# Side-chain swaps in a nanobody designed against an Omnitrophota cytotoxin

The target was a cytotoxin from unclassified Candidatus Omnitrophota.

Target sequence: MKNKKVVLSKTYEKAFARLPKEIREAAYEKIAFFLKDPSHPSLRVKKIKGTSYVWEMSVTMNYRITLQIGEDEVILRTTGTHDILRTR

Starting nanobody, numbered sequentially along the chain: QVQLQESGGGLVQAGGSLRLSCAKSGRTIRIASMGWFRQAPGKEREFVAAIWSFADRTNYADSVKGRFTILRDKGMNTAYLQMNSLEPEDTAVYYCAASRYLSLDLSDMEFWGQGTQVTVSS

In silico complex, binder last:
């Protein structure tokens, strides 16, 4: 995962804007940390069962970011409460 | 096909202020980060400030924290650098940069302006 570029999707931008203010700040910190050290256990980066390419990362206990991890890029797909894992 | 154009540079006395602007034009491409870098004569280009497209989150070089503020419009078509309490050490060519990637790193910037000169006299 080192040296992969991180891009945004339109879905992520819209979802991020709907987050509560304090969750937006937490998401920022997690993304910044992910850019520096994507394998750190505290990020809780995990593949979502039933997909070959979609991952989740913890923002807080109840909030998540979903990721698509490709060969050269990581796409931030969406964010929200853990319910987003059902639609990814 | 994405073009960046800086403006607002010039000569200012120490302690003064300037506001730089950077306008993005050309092909519509989703920009995730915009930022400012600077290069003084005989030195390497260095990071000054950056902002991500979808939030208020900013990052600053230690040498400018508290004095400079980066701002953007909602669509990420314009970024600004408000420079207060300018010092002679701030004298440099200031470059606007942008990327499709979330980054604060010089090496990840994909699009660059031509630069605008800022000169701070004592």
């Amino acid at each position: 995962m080192k040296n992969k570029k991180v891009v945004l999707s339109k879905t992520y931008e819209k979802a991020f804007a709907r987050l509560p203010k304090e969750i937006r700040e937490a998401a920022y910190e997690k993304i910044a940390f992910f850019l520096k050290d994507p394998s750190h256990p505290s990020l809780r980066v995990k593949k979502i069962k039933g997909t070959s390419y979609v991952w989740e990362m913890s923002v807080t206990m109840n909030y998540r970011i979903t990721l698509q991890i490709g060969e050269d890029e990581v796409i931030l797909r969406t964010t929200g409460t853990h319910d987003i894992l059902r639609t990814r | 096909q994405v073009q960046l154009q800086e403006s607002g540079g010039g000569l200012v006395q120490a302690g003064g202020s300037l506001r730089l602007s950077c306008a993005k034009s050309g092909r519509t491409i989703r920009i995730a980060s915009m930022g400012w870098f600077r290069q003084a004569p005989g030195k390497e280009r260095e990071f000054v400030a950056a902002i991500w497209s979808f939030a208020d989150r900013t990052n600053y070089a230690d040498s400018v924290k508290g004095r400079f503020t980066i701002l953007r419009d909602k669509g990420m078509n314009t970024a600004y650098l408000q420079m207060n309490s300018l010092e002679p050490e701030d004298t440099a060519v200031y470059y606007c940069a942008a990327s499709r990637y979330l980054s604060l790193d010089l090496s990840d910037m994909e699009f660059w302006g031509q630069g605008t000169q800022v000169t701070v006299s004592s």

All structures and binding effects described here come from computation rather than measurement.

## CDR2 and CDR3

The first variant combined F54Y/R100E/S107D. Binder F54, in CDR2, lay against target L8, Y12, E13 and F16. In CDR3, R100 grazed target V6, V7 and E73, and S107 grazed target K5. Carrying these swaps, the modelled complex appeared far less stable than the starting design, which remained the parent. No reliable binding arrangement emerged. Burying a hydroxyl or placing an acid near target E73 could have been costly, but neither effect was isolated.

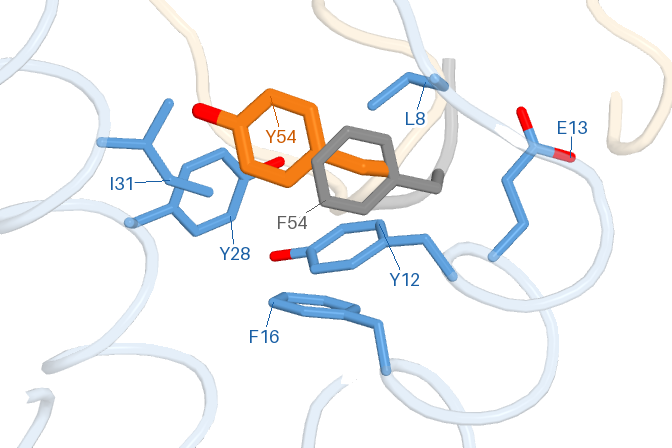
F54Y overlaid on the parent's pose, with the old side chain gray, the new one orange, and target L8, Y12, E13, F16, Y28 and I31 blue. Dashes in these pictures mark polar contacts in a single prediction; the text counts only contacts that most of the models share.

D56G removed a CDR2 side chain that only brushed target Y28. The sequence containing it was predicted to bind with about the same tightness, and the parent was kept. G56 made no lasting contact, and binder R30 and A32 lost their packing against target L8. The aspartate apparently contributed little.

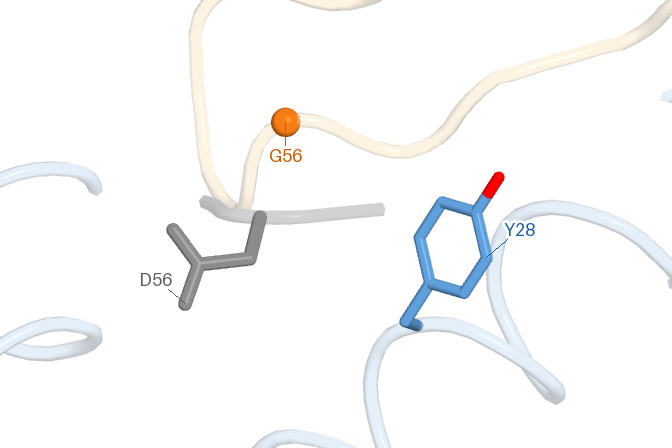
D56G beside target Y28.

F54L replaced the aromatic ring that met target L8, Y12, E13 and F16. The binder bearing it was predicted to engage the target more tightly and became the parent. L54 kept L8, Y12 and F16 but not E13. Contacts also lapsed between binder W52, A55 and L102 and target I31, Y28 and V6, respectively. Since these losses do not explain a gain, the smaller, branched side chain may simply have fitted this largely hydrophobic patch better.

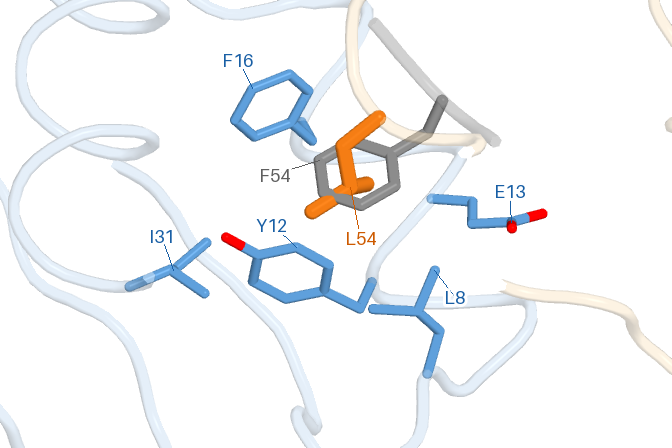
F54L with target L8, Y12, E13, F16 and I31.

S99T/L104S/L106E changed CDR3 residues that had no persistent contact with the target. In predicted binding, this variant was improved, and all three swaps were carried forward. The new residues also stayed off the target, but binder L54 gained packing against target E13 and Y28 and a backbone hydrogen bond to Y28. Replacing leucines with polar residues may have altered the loop and thus the binder's seating, although no single swap could be credited.

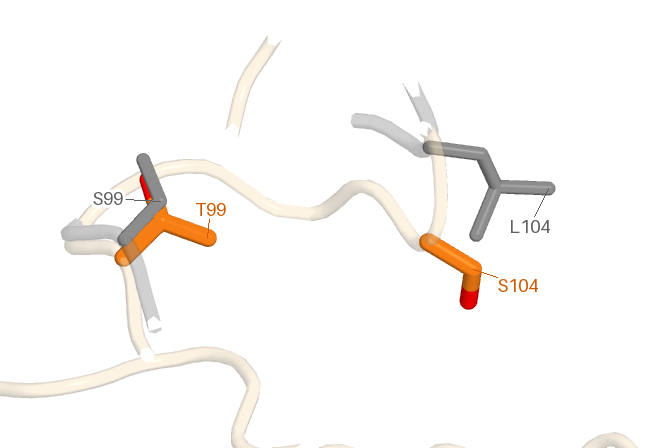
S99T and L104S, with no target residue close enough to be drawn.

L54F/A55N/E106L restored two starting residues and enlarged an alanine. Binder L54 had touched target L8, Y12, E13, F16 and Y28, A55 had rested on target F16, and E106 had no regular partner. For this variant, the interface was computed to bind far worse, and the swaps were dropped. The binder could not be placed with confidence. Crowding from larger side chains at adjacent CDR2 positions was one possible cause.

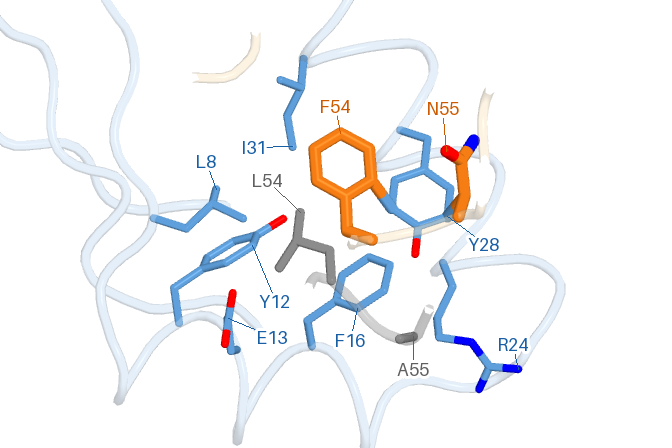
L54F and A55N with target L8, Y12, E13, F16, R24, Y28 and I31.

## The surface around target L8 and Y28

R30D/L54V/L102I involved all three binder loops. In CDR1, R30 had formed a salt bridge with target E13 and lain along L8, S9 and K10, while binder L54 occupied the hydrophobic patch. In CDR3, L102 had contacted target V6 and L8, its backbone hydrogen-bonded to that of V6. With these swaps, the predicted complex appeared far less stable, so the parent stood. No dependable pose was found. An aspartate facing target E13 would probably be repelled, and the β-branched replacements may also have packed poorly.

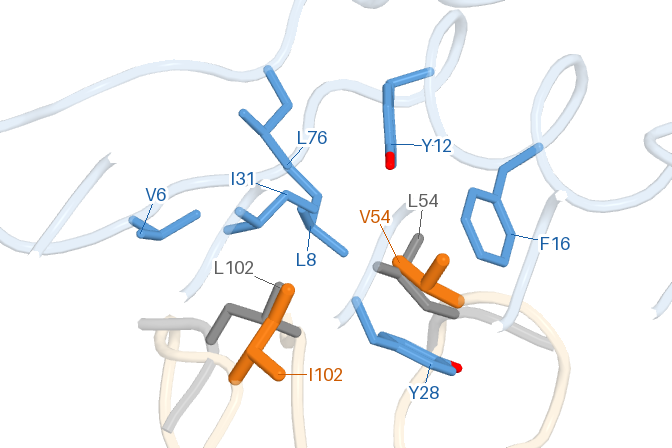
L54V and L102I with target V6, L8, Y12, F16, Y28, I31 and L76.

W52F reduced the size of a CDR2 aromatic residue that leaned on target Y28. The sequence containing it was predicted to bind more tightly and became the parent. F52 still met Y28, while binder Y101 lost a contact with target E73. The smaller ring may have been easier to accommodate, but the contacts did not account for the improvement.

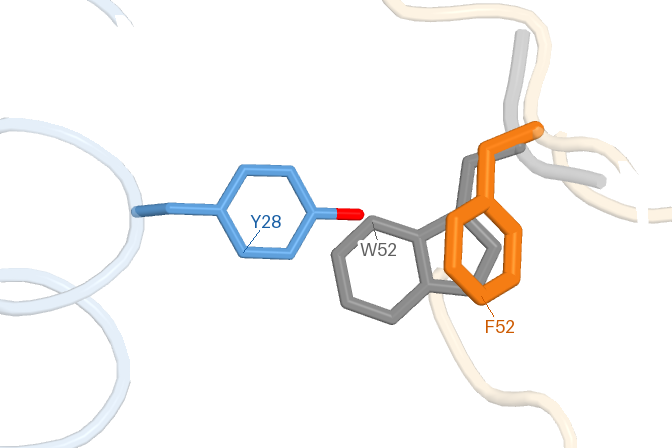
W52F beside target Y28.

L102M changed a residue that now touched target V6, L8 and Y28. The binder bearing it was expected to engage the target less tightly than the parent, and leucine was retained. M102 preserved those contacts and the backbone hydrogen bond to V6. With the partners unchanged, the loss may have reflected the cost of ordering a more flexible side chain.

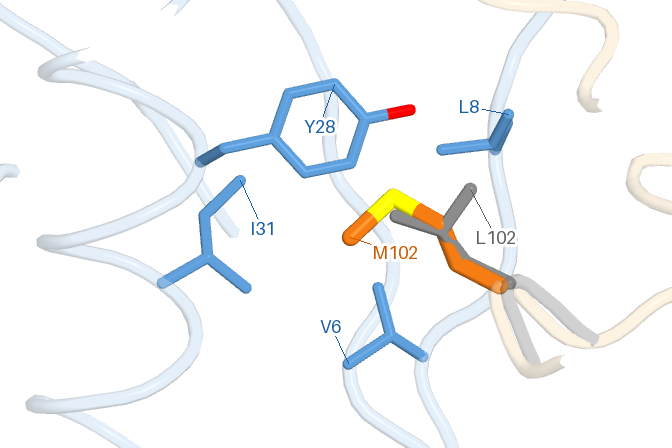
L102M with target V6, L8, Y28 and I31.

F52Y/L54S/D108Y altered the ring against target Y28, the leucine in the hydrophobic patch, and a CDR3 aspartate that formed a salt bridge with target K5. Predicted binding was severely impaired, and the variant was set aside. It yielded no trustworthy arrangement. Serine offers little nonpolar surface and tyrosine cannot replace an ion pair, so several of the changes could have contributed.

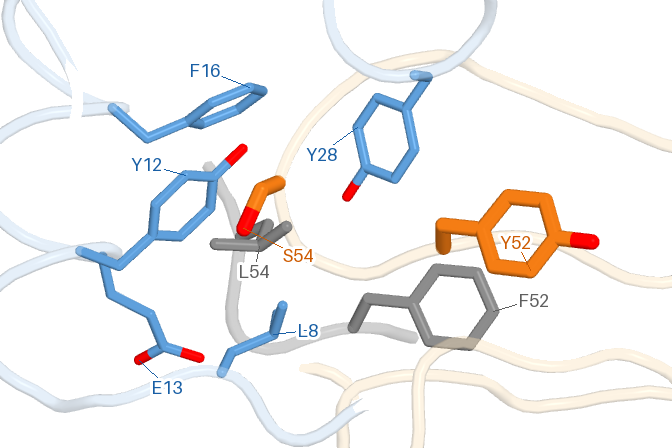
L54S and F52Y with target L8, Y12, E13, F16 and Y28.

## Contacts along the target's strands and helices

R100Y replaced a CDR3 arginine that, in this parent, formed a salt bridge with E73 on a target strand. The resulting interface was predicted to bind far worse, and arginine was kept. No convincing pose remained. Because the swap was made alone, it suggested that the charge pair mattered, although the ring's bulk could also have interfered.

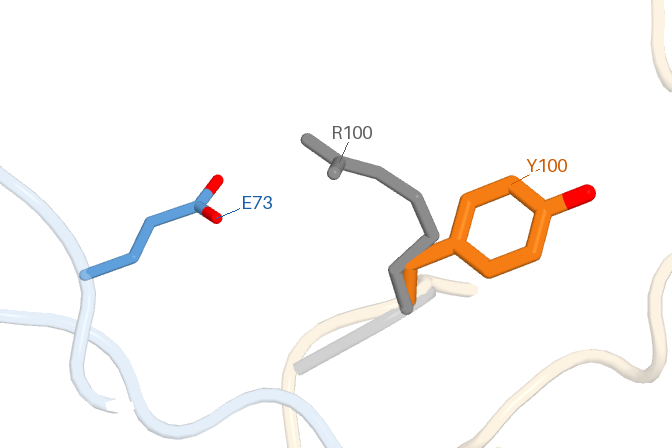
R100Y overlaid on the parent's pose, beside target E73.

A55T enlarged the CDR2 alanine resting on F16 in a target helix. Carrying it, the modelled complex appeared far less stable, and the parent was retained. T55 kept F16 and added target Y28, while binder R30 gained packing against target L8 and E13. The added contacts thus did not explain the outcome. A β-branched, polar side chain may have strained a site better suited to a methyl group.

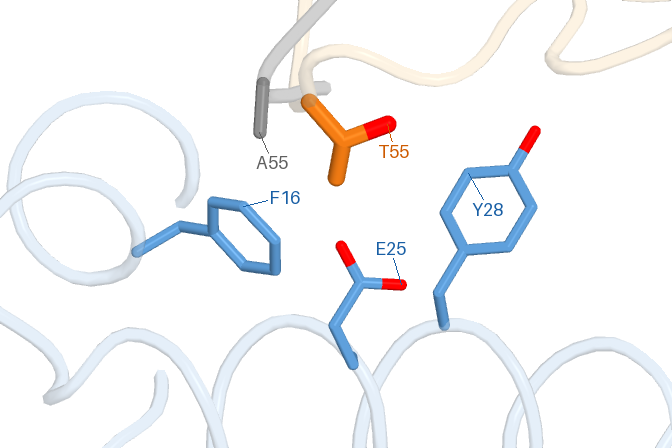
A55T with target F16, E25 and Y28, the parent overlaid on the variant's pose.

L102E put an acid in place of the leucine lying against target V6, L8 and Y28. The sequence containing it was predicted to bind far more loosely and was discarded. Its position on the target was uncertain. A carboxylate would probably have had to shed water on this mostly nonpolar surface without gaining a compensating partner.

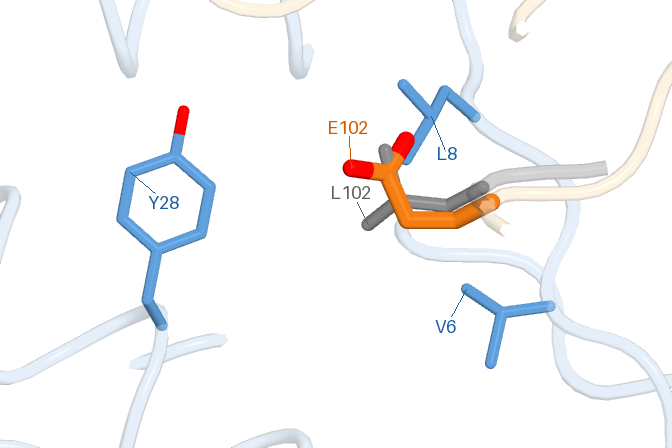
L102E with target V6, L8 and Y28.

R30K exchanged basic residues where arginine had touched target K10 and paired with E13. The binder bearing it was computed to engage the target about as tightly as the parent, which was kept. K30 maintained the salt bridge and lay against target L8, K10 and E13. Positive charge therefore seemed more important here than arginine's particular shape.

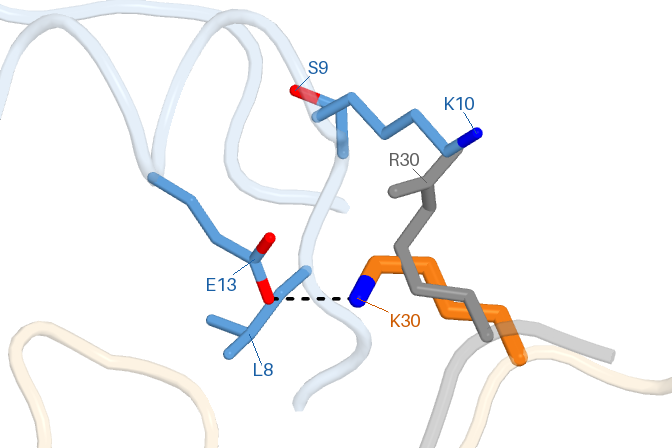
R30K with target L8, S9, K10 and E13.

Y101F removed the hydroxyl from a CDR3 ring lying over target K5 and V7. Predicted binding was essentially unchanged, and tyrosine stayed. F101 contacted the same residues, suggesting that the ring supplied the useful packing and the hydroxyl added little.

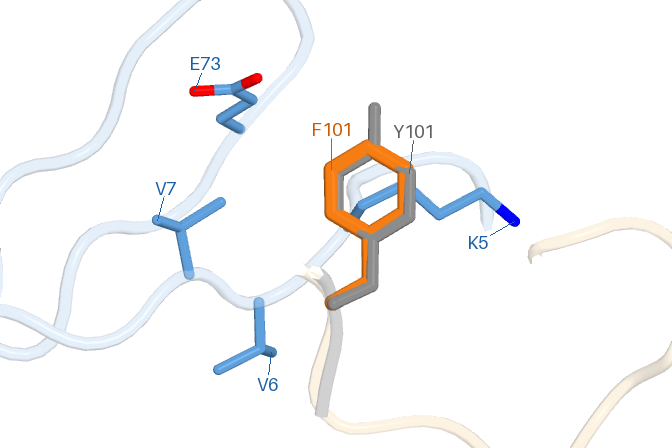
Y101F with target K5, V6, V7 and E73.

## The hydrophobic patch and its rim

L54E/R57K/L102R replaced both leucines that shared target L8 and Y28, together with a CDR2 arginine that formed a salt bridge with target E25 and rested on Y28. For this variant, the interface was predicted to bind far worse, and the parent was unchanged. No reliable placement was obtained. Charging the hydrophobic contacts was a likely cause, consistent with L102E, while the effect of R57K could not be separated.

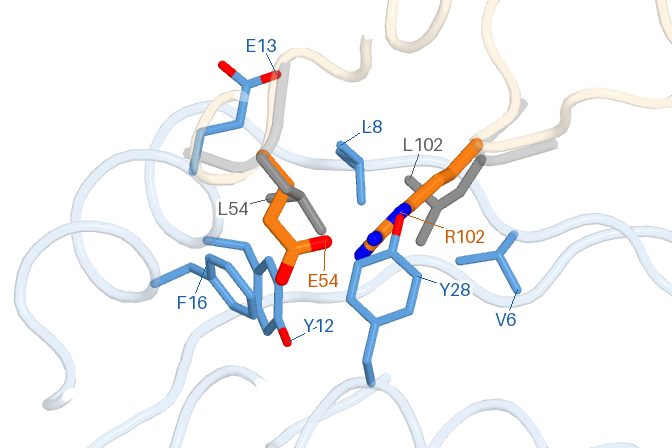
L54E and L102R overlaid on the parent's pose, with target V6, L8, Y12, E13, F16 and Y28.

L54F, made alone, returned phenylalanine to the site where leucine touched target L8, Y12, E13, F16 and Y28. Carrying it, the computed complex appeared far less stable than the parent, so leucine was kept. F54 retained L8, F16 and Y28 and reached target I31, but left Y12 and E13. Binder R57 gained a salt bridge with target E29, while binder R100 lost its bridge to target E73. The larger ring may have shifted the binder enough to disturb CDR3, and the result agreed with the earlier preference for leucine.

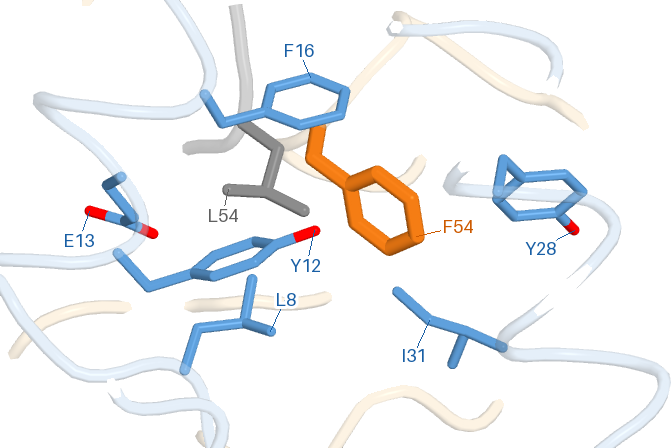
L54F with target L8, Y12, E13, F16, Y28 and I31.

## The interface as a whole

The best design carried W52F/F54L/S99T/L104S/L106E. It was predicted to bind far better than the starting nanobody, and its interface was modelled with confidence.

Final sequence: QVQLQESGGGLVQAGGSLRLSCAKSGRTIRIASMGWFRQAPGKEREFVAAIFSLADRTNYADSVKGRFTILRDKGMNTAYLQMNSLEPEDTAVYYCAATRYLSSDESDMEFWGQGTQVTVSS

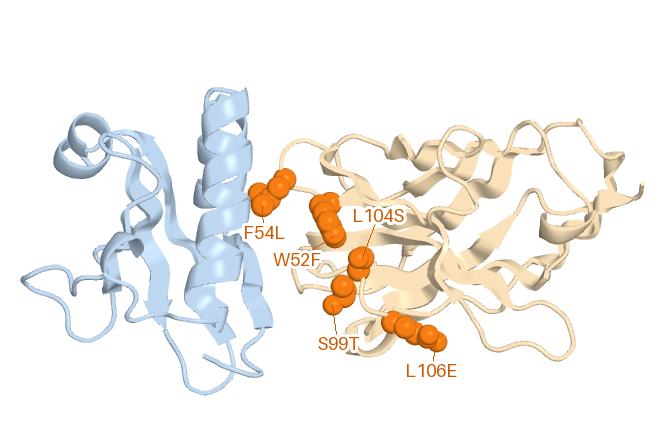
The final complex, with the target pale blue, the binder pale orange, and side chains that differ from the start shown as orange spheres.

The predictions favored a closely fitted hydrophobic center. Leucine was preferred to phenylalanine at binder position 54, against target L8, Y12, F16 and Y28. It was also preferred to methionine or glutamate at 102, where the backbone paired with target V6. Phenylalanine was favored over tryptophan at 52 and alanine over threonine at 55, while either tyrosine or phenylalanine served at 101. Away from the contact surface, binder T99, S104 and E106 were favored as a set.

Around this center, the models favored complementary charges: arginine or lysine at binder position 30 facing target E13, and arginine at 100 facing target E73. Binder R57 and D108 paired with target E25 and K5, respectively, although neither was tested alone. The predictions argued against extra bulk at 54 or 55, charge within the hydrophobic patch, and loss of the salt bridge at 100.